Student: The target is the molybdopterin synthase sulfur carrier subunit from Frigoribacterium. Its site spans several strands, neighbouring loops and part of a helix.

Target sequence: MTTIDPHPTTDPRPPADAAAPTGVSATGVSATLRFFAAARTAVGRDDQRVEVPAGERPTVGRLLTEVRPVEGTSAADFRDVLLRCSFLVDGLTTRDREQLVPDGAVIDVMPPFAGG

The starting design is a helical minibinder of 65 residues: SIKEEIKRGYREIEFLKEKIIGDNPEARRQIDYLLKIARKLEKENPEKALQVLEFAIEALLEAAQ

Predicted complex (target, then binder):
Amino acid sequence: MTTIDPHPTTDPRPPADAAAPTGVSATGVSATLRFFAAARTAVGRDDQRVEVPAGERPTVGRLLTEVRPVEGTSAADFRDVLLRCSFLVDGLTTRDREQLVPDGAVIDVMPPFAGG
Amino acid sequence: SIKEEIKRGYREIEFLKEKIIGDNPEARRQIDYLLKIARKLEKENPEKALQVLEFAIEALLEAAQ
Repeated sequence: MTTIDPHPTTDPRPPADAAAPTGVSATGVSATLRFFAAARTAVGRDDQRVEVPAGERPTVGRLLTEVRPVEGTSAADFRDVLLRCSFLVDGLTTRDREQLVPDGAVIDVMPPFAGG
Repeated sequence: SIKEEIKRGYREIEFLKEKIIGDNPEARRQIDYLLKIARKLEKENPEKALQVLEFAIEALLEAAQ
């Protein structure tokens, strides 16, 4: 299991397949976001394939910026709903929007249940 | 053991699902999906399966407030 490495403390030699700074994708990342309940309503889709290009950090938060709600939905409602969501990245629960996402992942977007 | 905790988690979710969300179709679909994910993870990663179950239980308890 790999935790987040927020910064190098010295001048380390990077591995060959991770020549960029920590967490930057050398090839880019494609992921599928699946929206549930209020998130599905706010986005207007069941799911959306999104991409982060090479040279960027493919975090949950970065992938969420690629979500495109269906025309006619309120941008403020969409943003508010997504702010309250938790996520499953290939079954791993997380609330950390800095969580790195592997290429090909499925991210479930889970809003809180409505109370009572 | 983690297998025993997982079994307890499933039982608790079935109980809470009926008591707290009842016939809410979106909430039931969301919980049933989480259970499906947990079942798929049990063999290869029981700790992650348990994390999914605990997430579901917390979400159900928060909805009861």

How do they meet?

Tutor: The binder's second and third helices cover the target's hydrophobic F36, L88, M110 and F113, with charged residues nearby. All structures and outcomes here are computed predictions, not measurements, and real binding may differ. Each candidate carries swaps in the best binder so far, the parent sequence.

Student: What does A63Q do? A63, in the third helix, rests against target F113.

Tutor: It is predicted to destabilize the complex. No reliable pose emerges, possibly because glutamine needs more room than alanine's position offers.

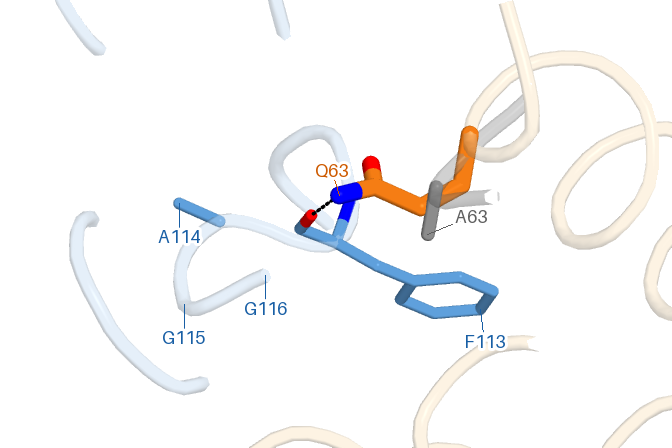
A63Q beside target F113, A114 and G115, with the old side chain gray, the new one orange and target residues blue. In every panel, a dashed line is a polar contact in that particular model; the text goes by what most predictions agree on, which may be fewer bonds.

Student: A59, a turn earlier, also touches target F113. What about A59M?

Tutor: The modelled interface improves greatly, and this becomes the parent sequence. M59 keeps the contact, and binder A27 now meets the same ring. The flexible, hydrophobic methionine probably fills spare space around it.

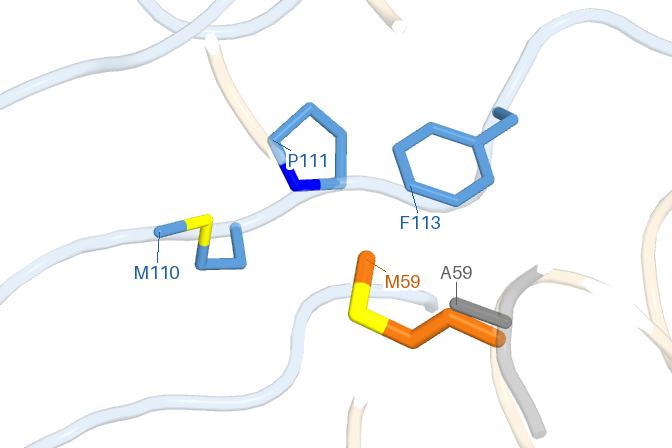
A59M with target M110, P111 and F113.

Student: In the second helix, Q30 lies against target F36, M110 and F113 and hydrogen-bonds to the backbone of P111. How does Q30Y fare?

Tutor: The predicted effect is strongly negative. The binder cannot be placed with confidence; a bulky ring may be unable to reproduce glutamine's fit and hydrogen bond.

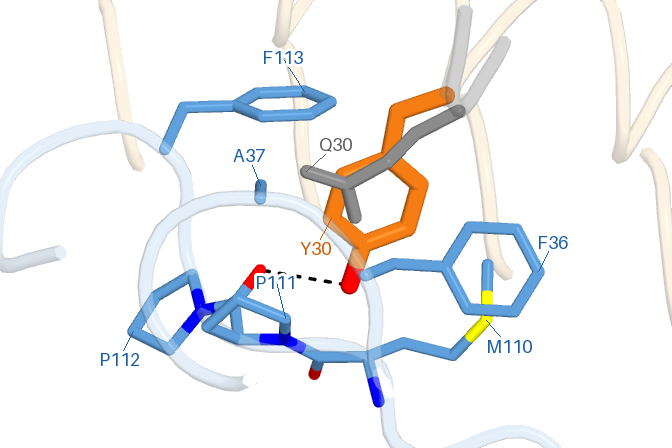
Q30Y amid target F36, M110, P111 and F113.

Student: And Y33I, K48M and F55W together? Y33 hydrogen-bonds to target R34 and D108 and touches F36 and M110. In the third helix, K48 meets target L92, while F55 covers target S86, L88 and T93.

Tutor: The modelled interface deteriorates sharply, leaving no dependable pose. Isoleucine cannot make tyrosine's side-chain hydrogen bonds, but any of the swaps could be responsible.

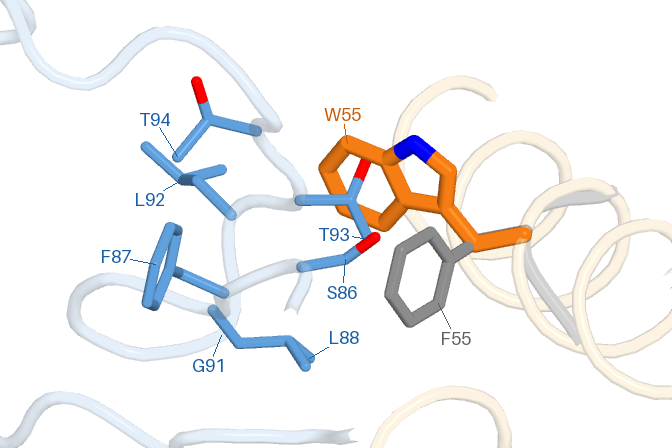
F55W laid onto the earlier design's pose, near target S86, L88 and T93.

Student: E26, in the second helix, touches target A37 and forms a salt bridge with target R40. What happens with E26V?

Tutor: The predicted effect is negative. Valine still reaches A37 but has no charge to pair with R40, which likely explains the setback.

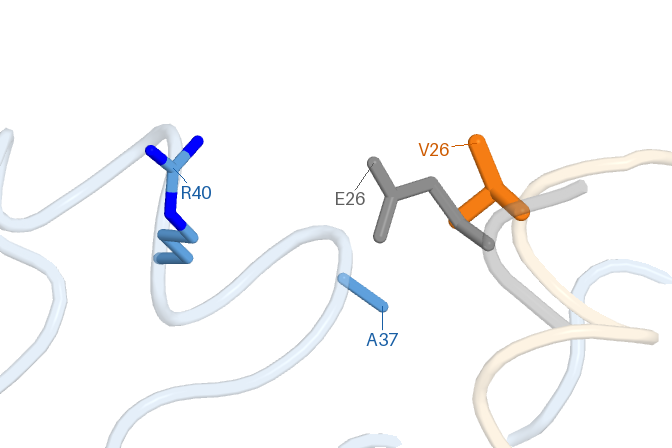
E26V beside target A37 and R40.

Student: What of Q30L, L41T and E58N? Q30 has its backbone bond, L41 in the second helix grazes target G91, and E58 in the third pairs with target R95.

Tutor: This candidate is predicted to destabilize the complex severely. L30 retains the hydrophobic contacts but loses the bond to target P111, and neither T41 nor N58 holds a steady contact. Binder Y33 also leaves target M110, and binder F55 leaves target L88. The missing hydrogen bond is a plausible cause, though not an isolated one.

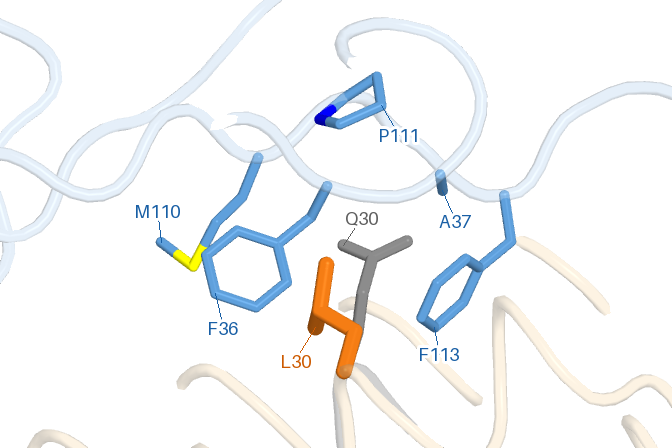
Q30L with target F36, M110, P111 and F113.

Student: Suppose the same glutamine changes through Q30N, alongside E58D and E62A. Both glutamates form salt bridges with target R95.

Tutor: The predicted effect is very negative, with no trustworthy pose. Shorter side chains at 30 and 58 may fall short of their partners, and alanine removes a charge, but these effects cannot be separated.

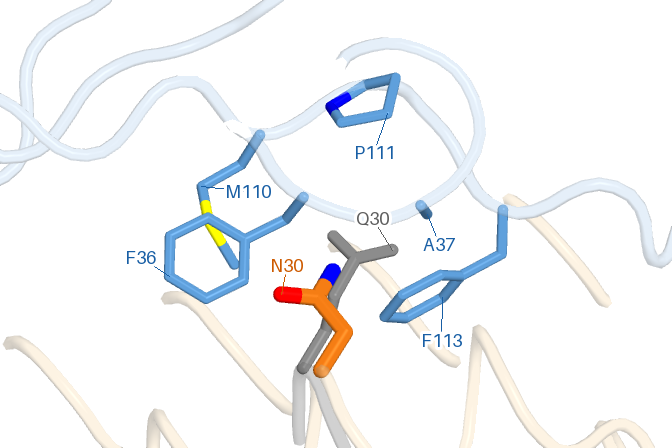
Q30N near target F36, M110, P111 and F113.

Student: Back at A63, against target F113, what does A63I do?

Tutor: The modelled interface deteriorates greatly. I63 touches the ring, but I21 in the binder's first helix no longer does. As with glutamine, extra bulk seems to disturb the fit.

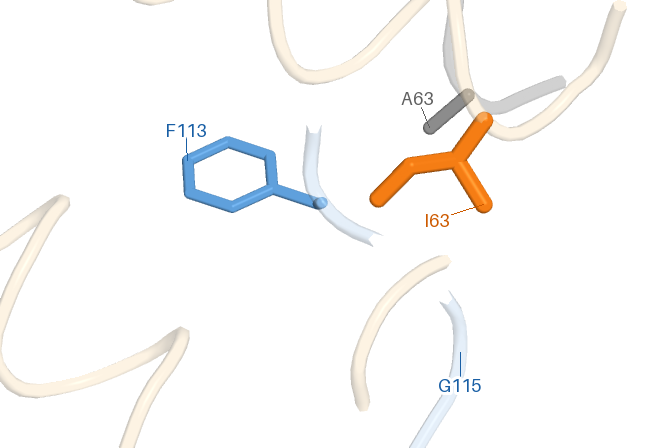
A63I beside target F113 and G115.

Student: How about E58Q alone, at the salt bridge with target R95?

Tutor: The predicted effect is neutral, so the parent sequence stays. Q58 only brushes R95. That bridge appears dispensable, perhaps because binder E62 also pairs with the arginine.

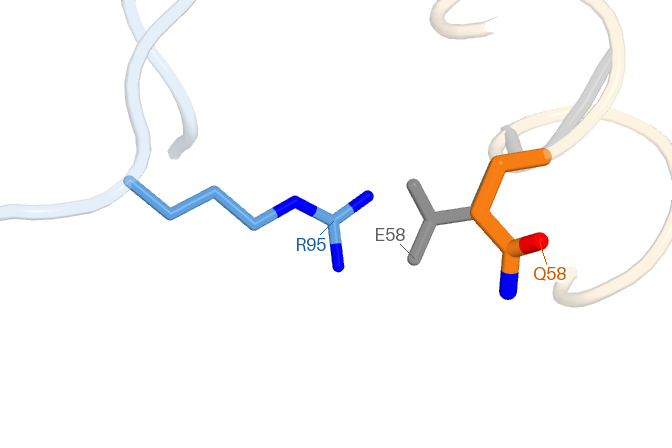
E58Q and target R95.

Student: The binder's L34, in the second helix, sits on target L88 and M110. What does L34F bring?

Tutor: The modelled interface is about as good as before, and the swap is not kept. F34 adds target F113 to those contacts. Binder Q30 gains target A37, and binder F55 trades target L88 for R95, while binder A27 loses target F113. The gains and losses may cancel.

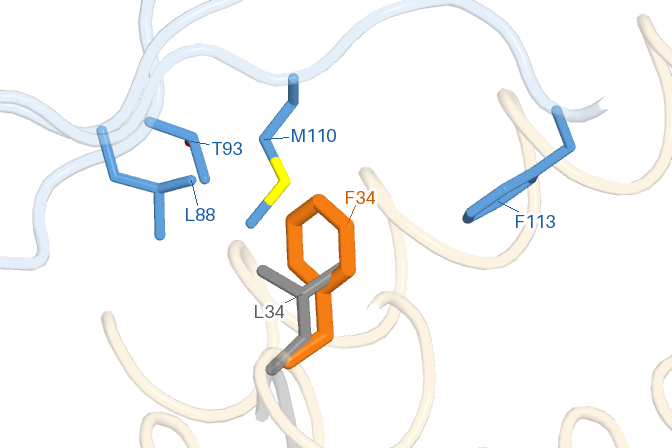
L34F among target L88, T93, M110 and F113.

Student: And I37S, F55V and A63Y? I37, in the second helix, skims target L88, G91 and D108; F55 covers target S86, L88 and T93; A63 meets target F113.

Tutor: They are predicted to destabilize the complex greatly, and the binder's position becomes uncertain. Tyrosine would fit the pattern of crowding at 63, although shrinking the other two side chains may also cost packing.

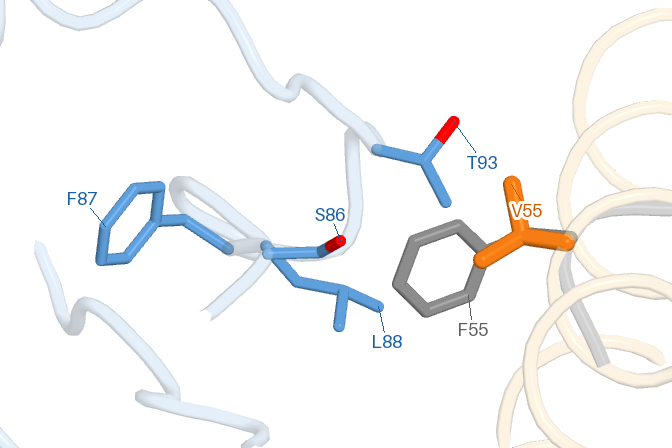
F55V laid onto the earlier design's pose, near target S86, L88 and T93.

Student: What about E26D, R29E and K48Y? E26 pairs with target R40, binder R29 sits close to that same positive charge, and K48 touches target L92.

Tutor: This candidate is predicted to stabilize the complex, and all three swaps enter the parent sequence. D26 keeps its contacts with target A37 and R40, E29 adds a salt bridge to R40, and Y48 lies against L92. Turning repulsion into attraction is a likely reason, though no candidate tests R29E alone.

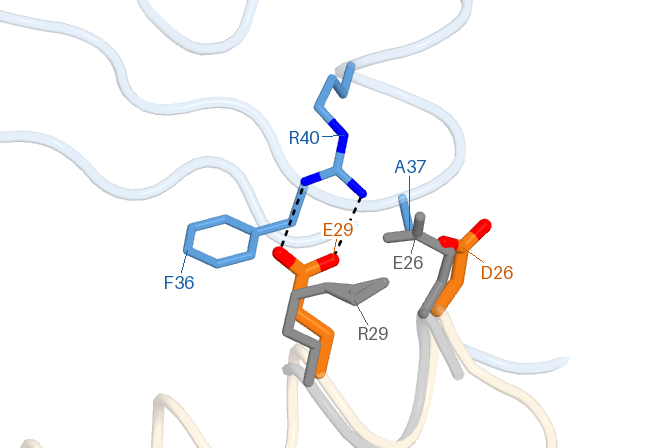
E26D and R29E with target F36, A37 and R40.

Student: I31, in the second helix, also leans on target F113. Does I31V matter?

Tutor: The prediction is essentially unchanged, and isoleucine stays. Valine still reaches the ring, so the extra carbon seems to add little.

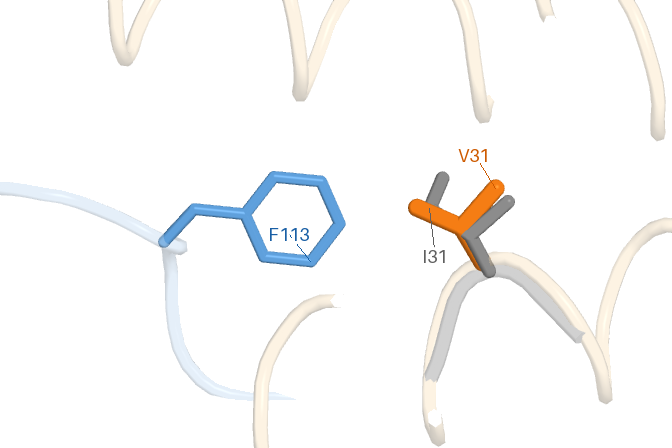
I31V beside target F113.

Student: A27 touches that ring from a turn earlier. How does A27W do?

Tutor: The modelled interface deteriorates. W27 contacts target F113 and A114, but binder E62 loses its salt bridge to target R95. Accommodating tryptophan may shift the binder.

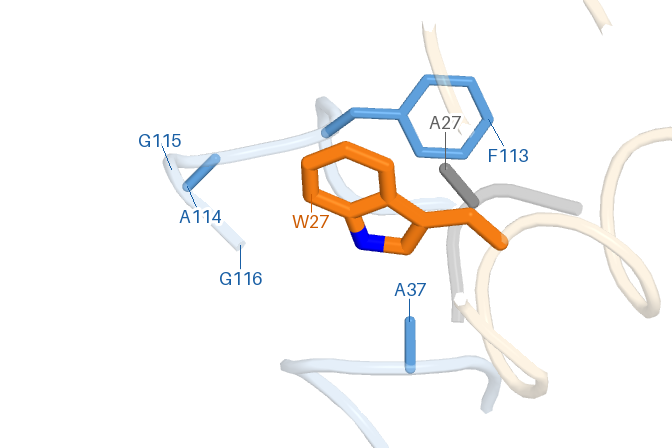
A27W near target A37, F113 and A114.

Student: What follows from L34F, I37T and F55M? L34 contacts target L88 and M110, I37 grazes target L88 and G91, and F55 covers target S86, L88 and T93.

Tutor: The predicted effect is positive, making this the parent sequence. F34 and T37 keep their predecessors' contacts, M55 meets target S86, T93 and T94, and binder L41 settles against target G91. Since L34F alone is neutral in an earlier parent sequence, the gain probably involves the other swaps; flexible methionine might make room for the new ring.

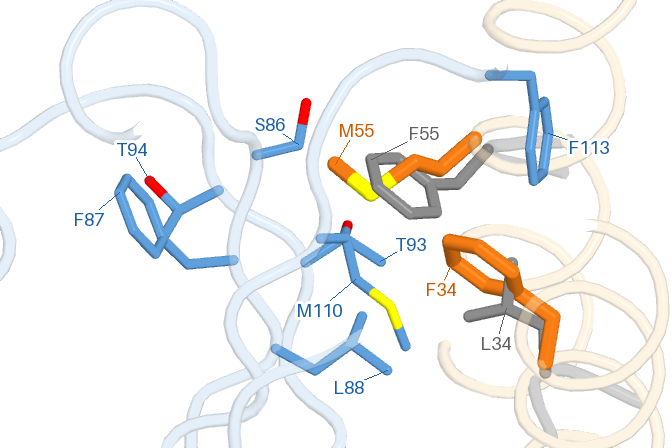
F55M and L34F with target S86, L88, T93, T94 and M110.

Student: Q51, in the third helix, lightly touches target L92 and T93. What does Q51R change?

Tutor: The modelled interface holds about level, and the swap is left out. R51 merely grazes T93, suggesting a peripheral position.

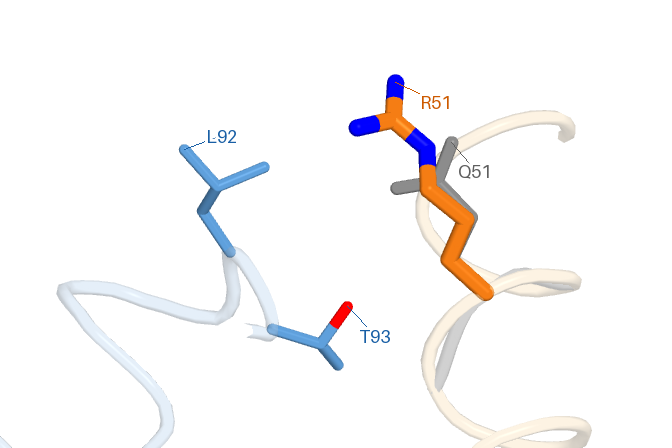
Q51R beside target L92 and T93.

Student: Which design is best overall?

Tutor: The one carrying A59M, E26D, R29E, K48Y, L34F, I37T and F55M. Its interface is confidently predicted and, in the model, far better than the starting one.

Its sequence is: SIKEEIKRGYREIEFLKEKIIGDNPDAREQIDYFLKTARKLEKENPEYALQVLEMAIEMLLEAAQ

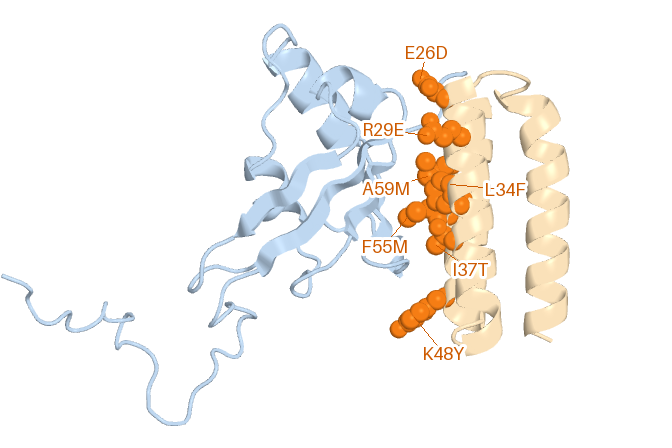
The final complex, with the target pale blue, the binder pale orange and side chains that differ from the start as orange spheres.

Student: So what does this target want from a binder?

Tutor: The predictions favor a hydrophobic pocket around target F113, built from binder I21, A27, I31, M59, L60 and A63. Methionine at 59 is the only swap shown to help on its own. Positions 27 and 63 do best small, while 31 tolerates valine.

They also favor keeping binder Q30, bonded to the backbone of target P111, and binder Y33, bonded to target R34 and D108, although Y33 is never changed alone. Over the target's strands, binder F34 and M55 work as a hydrophobic pair alongside T37.

Acidic side chains at binder 26 and 29 suit target R40. Binder E58 and E62 meet target R95, where the charge at 58 seems optional. The things to avoid are bulk at 27 or 63, replacing the glutamine at 30, losing the acid at 26 and, probably, a positive charge facing target R40.